Changing a nanobody against the flavoprotein NrdI

A phenylalanine on a beta strand offers its aromatic ring to anything approaching this face of NrdI, the class Ib ribonucleoside-diphosphate reductase assembly flavoprotein of Treponema pectinovorum. Our binder is a 121-residue nanobody. Every structure here is a model, and every effect on binding is computed rather than measured.

The target: MKIIYATAHGSTRKFLDKLAVTDALELKDGSEKVSEDFILFTPTTGNGLVPENVKTFLKDNHLHLKAVVGNCSSARHAKTFGFAADSISQEYKVPVLFKYEGEGSQSDVTIMKNLIAAW

The starting nanobody: QVQLQESGGGLVQPGGSLRLSCAASGRTDGIENMSWFRQAPGKEREFVATARWETGNTFYADSVQGRFTVSRDNAKNTVYLQMNSLKPEDTAVYYCAILRRISIGSYELYWGQGTQVTVSS

Here is the predicted structure of the unmutated complex.
């Protein structure tokens, strides 16, 4: 299963490093095209919004989207924790696989390894 | 701690139906979703179906779409998997899993022991 991600400050890259994911595609402007099924990792932007590069990418590639993982920099923003993932899930009818804070705890790494391996 | 109790597995002929149940007990506050996975002999464990606890929204693997239905009973903390039009390739150990939120941004994943489903003439 391909991993595709967006990140604001590199915390998703660090989480993927902890997962030993070595071939993930980082979205730049969202014009990328894929022909394989994928799991998307995305942060939530201010006010709970989907990042623009993610919105652009999914317009053309959503048929290959199988699940989404949400990230937030801090759980102090509980009102909007992982809302980008929820919005994507609702729009494209895919499950939210997981949500994590910051760079992910060791517990988050363990959970995510189990879920990805089964997807 | 969360305890998962699975039931409903068994032997059935092709074209038949089974209904699996998975009841959660113990610390069941904060359930995010309850899911079904399966593992056939010699294969990796694979996703089957999930239900979001709060919304009731359901999602299915392509291989079971249209044949399997996941549902939940929040009052009983139980998820069901109705399996119709069963095929030999559905033969597997079926596992229940729950993702439980302990606090904002902190989760635990719990697995059942599995129940055998065998589809054979």
């Amino acid at each position: 299963m391909k991993i595709i991600y967006a990140t604001a400050h590199g915390s998703t890259r660090k989480f993927l490093d902890k997962l030993a994911v070595t071939d993930a595609l980082e979205l730049k402007d969202g014009s990328e095209k894929v022909s394989e099924d994928f799991i998307l990792f995305t942060p939530t932007t201010g006010n709970g919004l989907v990042p623009e590069n993610v919105k652009t990418f999914l317009k053309d590639n959503h048929l290959h989207l199988k699940a989404v993982v949400g990230n937030c920099s801090s759980a102090r923003h509980a009102k909007t924790f992982g809302f980008a993932a929820d919005s994507i899930s609702q729009e494209y009818k895919v499950p939210v696989l997981f949500k994590y804070e910051g760079e992910g705890s060791q517990s988050d790494v363990t959970i995510m390894k189990n879920l990805i391996a089964a997807w | 701690q969360v305890q998962l109790q699975e039931s409903g597995g068994g032997l059935v002929q092709p074209g038949g139906s089974l209904r699996l149940s998975c009841a959660a007990s113990g610390r069941t506050d904060g359930i995010e979703n309850m899911s079904w996975f399966r593992q056939a002999p010699g294969k990796e464990r694979e996703f089957v179906a999930t239900a979001r606890w709060e919304t009731g929204n359901t999602f299915y693997a392509d291989s079971v779409q249209g044949r399997f239905t996941v549902s939940r009973d929040n009052a009983k903390n139980t998820v069901y998997l109705q399996m119709n039009s069963l095929k030999p390739e559905d033969t597997a150990v079926y596992y229940c899993a729950i993702l439980r939120r302990i606090s904002i941004g902190s989760y635990e994943l719990y697995w059942g022991q599995g129940t055998q489903v065998t589809v054979s003439s």

Numbering runs sequentially along each chain, without an antibody scheme. That phenylalanine is the target's F98. The nanobody's CDR3 loop lies across target F81, F98 and I111, its CDR2 sits by K93 to P95, and its framework meets A118 and W119.

Binder I104, in CDR3, rests against target A75, A78 and F81. Would ordering I104->S give us a better binder than we have now? No, a worse one is predicted. The mutant has no reliable placement, but a small polar serine probably covers this hydrophobic patch poorly. We keep isoleucine.

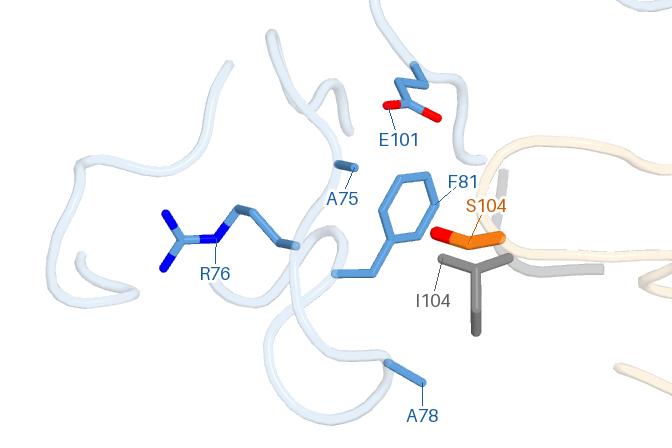
I104->S, with the old side chain in gray, the new one in orange, and target residues including A75, A78 and F81 in blue. Throughout, dashed lines are the polar contacts of just the one model drawn; the text counts only contacts that most of the models share.

Binder E108, also in CDR3, only grazes target I111. Would switching to E108->D improve our hit? No, it is predicted to be a lateral move. The shorter acid brushes target S107 and I111, presumably too peripheral to matter much, and glutamate stays.

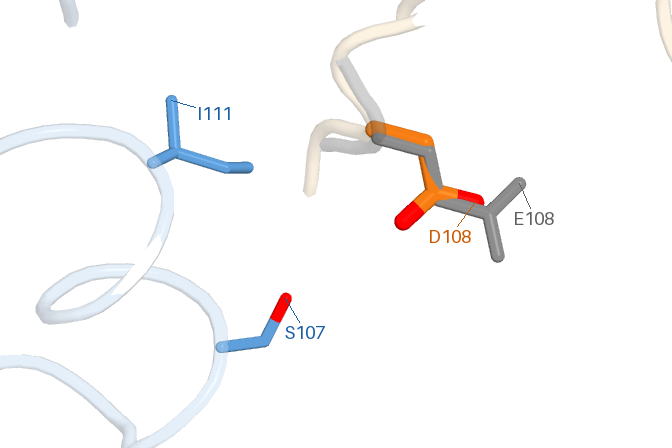
E108->D beside target S107 and I111.

In the same loop, L99 lies against target F98 and I111, while G105 skims target F81, E101 and D108. Does L99->A/G105->Y weaken the interaction? Yes, greatly, by the prediction, and no dependable pose emerges. Lost hydrophobic contact or crowding by the new ring could be responsible, and this pair cannot separate them. We take neither.

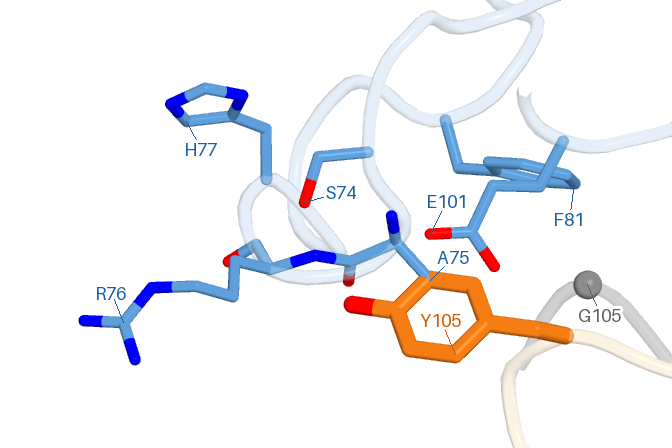
G105->Y, laid onto the earlier design's pose, near target S74 to H77, F81 and E101.

Binder Y107, in CDR3, leans on the rings of target F81 and F98. Is the Y107->F mutant worse at binding than the best design so far? Yes, it is computed to be worse. Phenylalanine keeps both partners and adds target K99, so the contacts do not explain the loss. Perhaps a polar tip is useful here. Tyrosine stays.

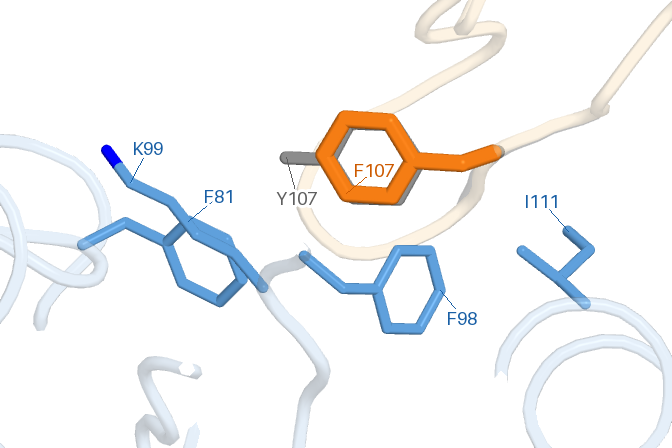
Y107->F among target F81, F98, K99 and I111.

Return to binder G105, in faint contact with target F81, E101 and D108. Would ordering G105->R give us a better binder? No, we expect a worse one. Its placement is uncertain, so we can only suppose that the loop needs glycine's small size or backbone freedom. We keep glycine.

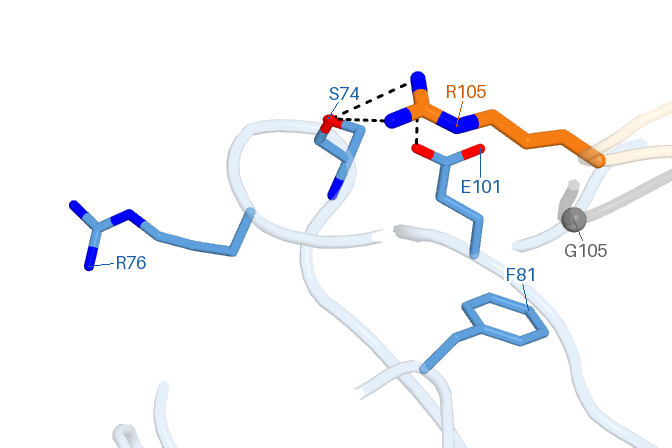
G105->R near target S74, R76, F81 and E101.

Binder L109, late in CDR3, sits against I111 on a target helix. Would swapping in L109->T improve our hit? No, the prediction is a large setback, with no trustworthy pose. Threonine is short and branches next to the backbone, so it may fail to reach the helix. Leucine remains.

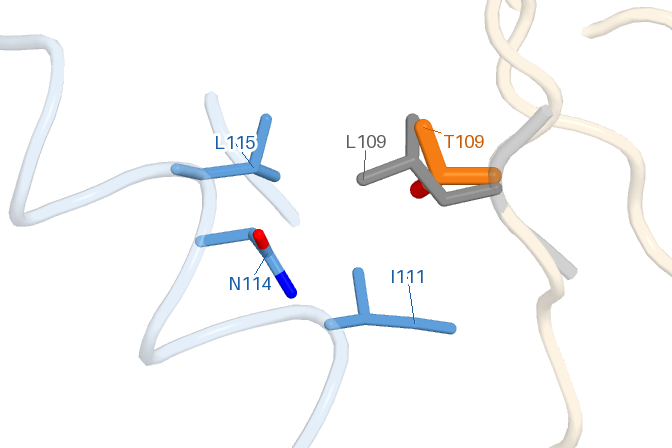
L109->T, laid onto the earlier design's pose, facing target I111, N114 and L115.

Now take binder L99 alone, against target F98 and I111. Does L99->N weaken the interaction? Yes, predicted binding falls sharply, and the mutant cannot be placed with confidence. Asparagine is close to leucine in shape, which suggests that its polar amide is the trouble beside these hydrophobic partners. We discard it.

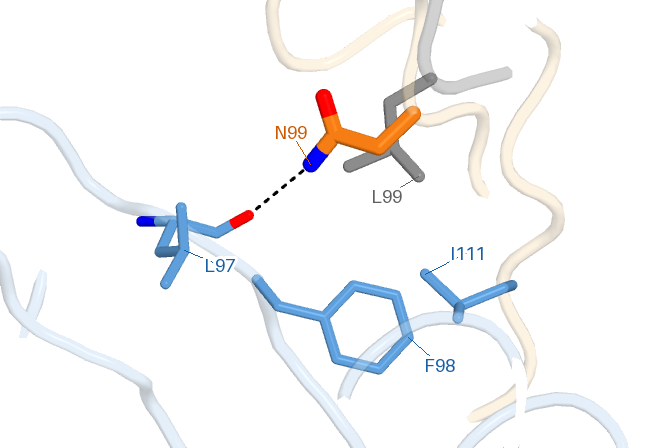
L99->N beside target L97, F98 and I111.

Consider binder L109 again, on target I111. Is L109->Q worse at binding than the best design so far? No, they are modelled as comparable. Glutamine still lies against I111. Since it is polar like threonine, reach and shape seem to count for more here than strict hydrophobicity. With nothing gained, we stay with the starting design.

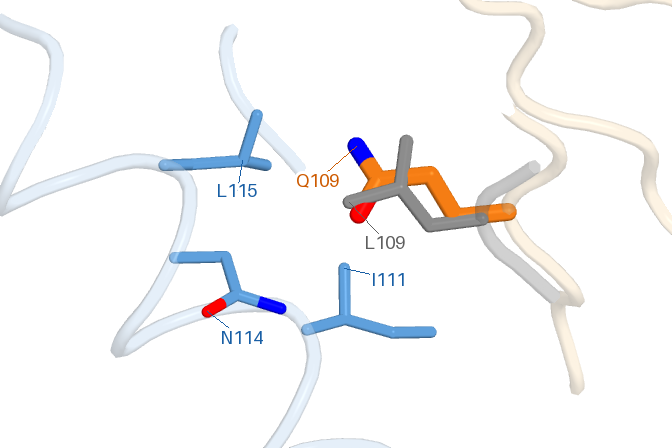
L109->Q facing target I111, N114 and L115.

Binder R52, in CDR2, sits close to target K99, which is also positive. Would ordering R52->E give us a better binder? Yes, a far better one is predicted. Glutamate only brushes target S89 and V96 and makes no salt bridge, so the likely benefit is relief from repulsion. We carry R52->E forward.

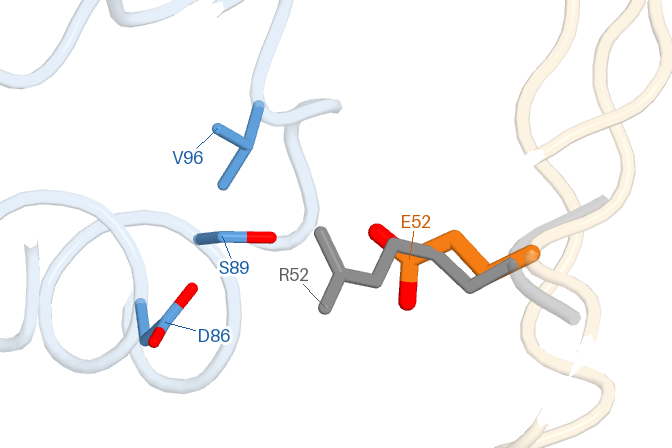
R52->E near target D86, S89 and V96.

In this new design, binder Y107 rests on target F98. Would swapping in Y107->L improve our hit? No, it is computed as a large setback. Leucine touches target F98 and I111, and binder R101 now meets target F81 and hydrogen bonds to the K99 backbone. But binder L99, I104 and L109 lose target F98, A75 and L115 respectively. The shorter, wholly nonpolar side chain seems to reseat the loop unfavorably, so we leave it behind.

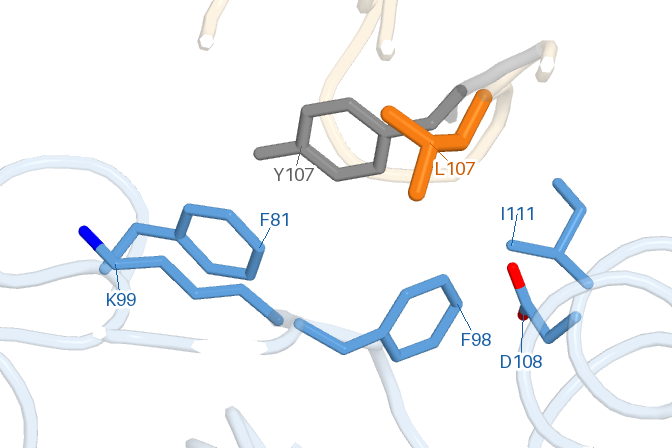
Y107->L among target F81, F98, K99, D108 and I111.

Binder L99 also lies on target F98 in the best design so far. Does L99->V weaken the interaction? Yes, severely, according to the prediction, and there is no reliable pose to inspect. As the nanobody currently sits, valine may be too short to reach the ring. We keep leucine.

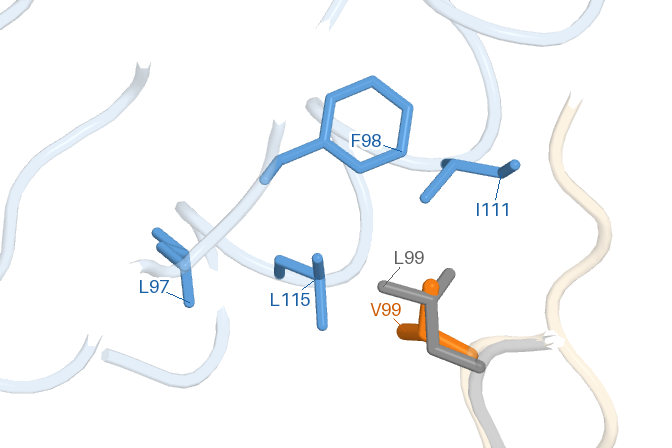
L99->V beside target L97, F98, I111 and L115.

In CDR2, binder T50 grazes target P95, and binder F59 covers target K93, V94 and P95. Is T50->V/F59->M worse at binding than the best design so far? No, it is predicted to be better. Valine lightly touches target P95 and L97, while methionine settles among I39, K66, A67, P95 and L97.

Contacts shift elsewhere too. Binder N33 gains a hydrogen bond to the target's L97 backbone, and binder E52 gains one to S89, though it nears the negative D86. Framework F37 loses target A118 and W119, and F47 loses its backbone hydrogen bond with A118. Flexible methionine and nonpolar valine may allow a better seating of CDR2, but neither can be credited alone. Both go forward.

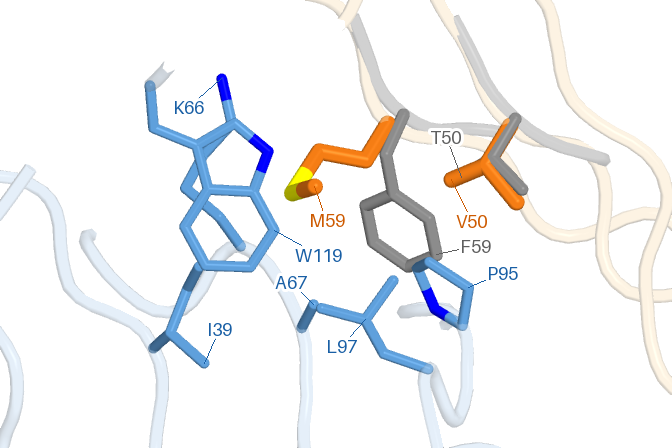
T50->V/F59->M, with the old binder laid onto the new pose, near target I39, K66, A67, P95 and L97.

Binder M59 now occupies that patch between target I39 and L97, while binder G105 skims target A75 and F81. Would ordering M59->D/G105->A give us a better binder? No, a far worse one is expected, with no dependable placement. A charge in a largely hydrophobic patch is a plausible cause, but so is losing glycine, whose replacement was costly before. We take neither change.

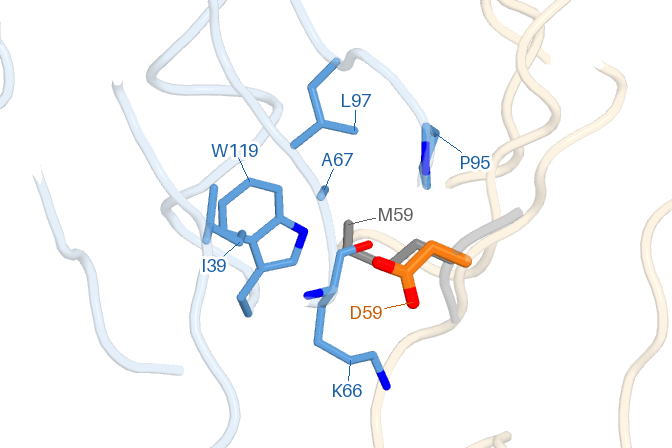
M59->D, laid onto the earlier design's pose, near target I39, K66, A67, P95 and L97.

Binder Y107 now lies against target F98 and K99. Would swapping in Y107->R improve our hit? Yes, an improvement is predicted. Arginine keeps the F98 contact, while binder V50 closes onto target L97 and binder L109 onto target I111. Like tyrosine, arginine is long, with a flat group and a polar end, and that combination may be what phenylalanine and leucine lack. We carry Y107->R forward.

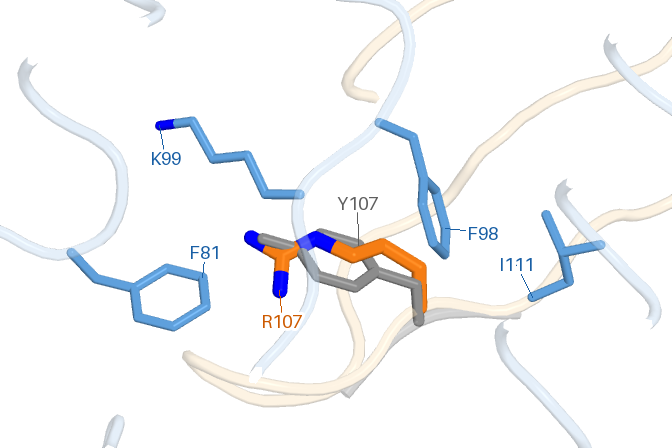
Y107->R among target F81, F98, K99 and I111.

Binder L99 still rests on target F98. Does L99->V weaken the interaction in this design? No, predicted binding is essentially unaffected. Valine reaches target F98 and L115, and binder D62 gains a salt bridge with target K66. The intervening changes have probably repositioned the nanobody enough for a shorter side chain to serve, so a verdict on a change belongs to the design in which it is made. Leucine stays.

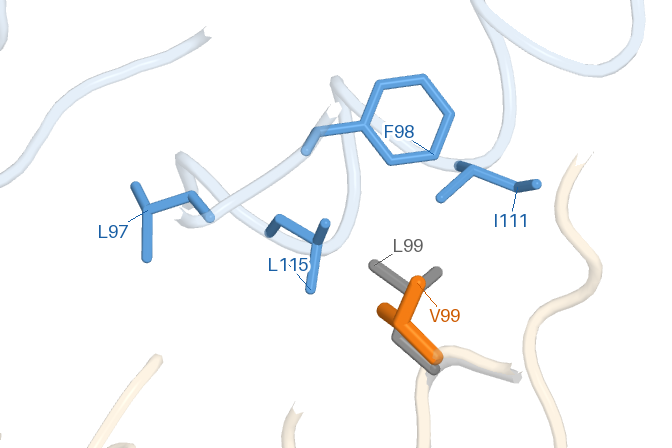
L99->V beside target L97, F98, I111 and L115.

Binder I104 now contacts target A75 and F81. Is I104->Y worse at binding than the best design so far? No, the two are computed to be comparable. Tyrosine keeps F81 and trades A75 for A78, while binder V50 loses its hold on target L97, and M59 on I39. Unlike serine, a large ring apparently covers this patch adequately. We retain isoleucine.

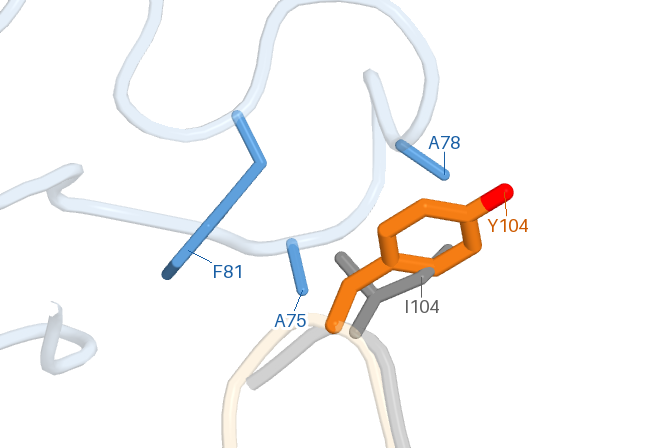
I104->Y against target A75, A78 and F81.

Look again at binder L99, on target F98. Would ordering L99->M give us a better binder? No, an equivalent one is predicted. Methionine touches target F98 and I111. In the framework, F37 and F47 gain contact with target A118, including a backbone hydrogen bond from F47, while W111 loses target N114. These shifts may roughly cancel, and we keep leucine.

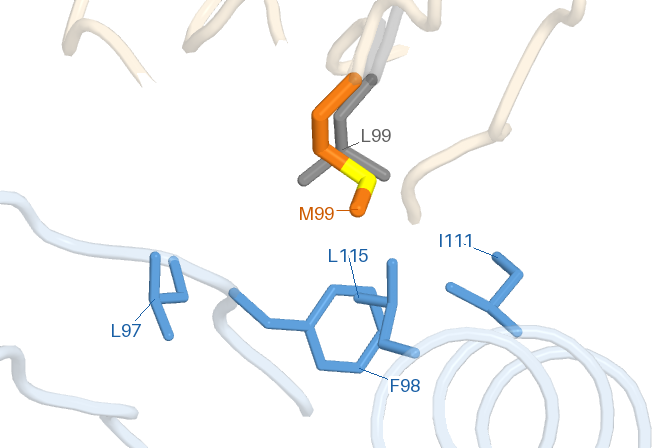
L99->M beside target L97, F98, I111 and L115.

The best design overall carries T50->V/R52->E/F59->M/Y107->R. Its interface is modelled with confidence, and it is predicted to bind far better than the starting nanobody.

Its sequence: QVQLQESGGGLVQPGGSLRLSCAASGRTDGIENMSWFRQAPGKEREFVAVAEWETGNTMYADSVQGRFTVSRDNAKNTVYLQMNSLKPEDTAVYYCAILRRISIGSRELYWGQGTQVTVSS

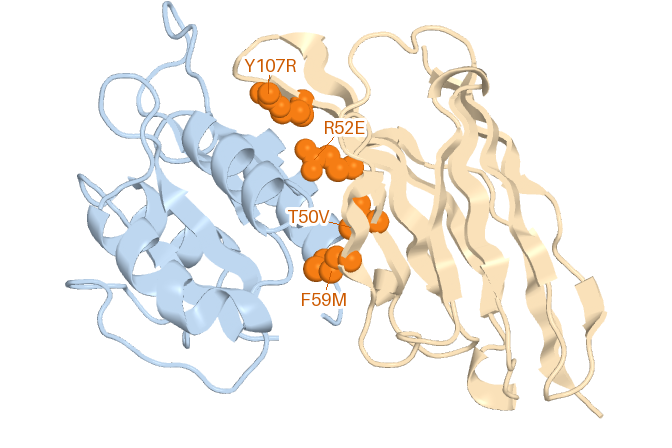
The final complex, with the target in pale blue, the binder in pale orange, and the side chains changed by T50->V/R52->E/F59->M/Y107->R as orange spheres.

So what does this target want? In the binder's CDR2, the predictions favor glutamate over arginine at 52, the largest single gain, probably because it removes a positive charge near target K99. They favor valine at 50 together with methionine at 59, covering the patch around target P95 and L97. In the final model, binder N33, E52 and N57 add hydrogen bonds to the nearby target backbone, while the framework rests on the target's end, from N114 to W119.

In CDR3, the predictions favor covering target F98 with a hydrophobic residue at 99, leucine or methionine, and a long, polar-tipped one at 107, where arginine does best. They also favor bulk at 104 against target F81, glycine at 105, and the reach of leucine or glutamine at 109 toward target I111. They disfavor asparagine at 99, serine at 104, arginine at 105, phenylalanine or leucine at 107, and threonine at 109. Alanine at 99 and aspartate at 59 are suspect, though each is tried only in a pair, and valine at 99 is tolerated or costly depending on the rest of the design.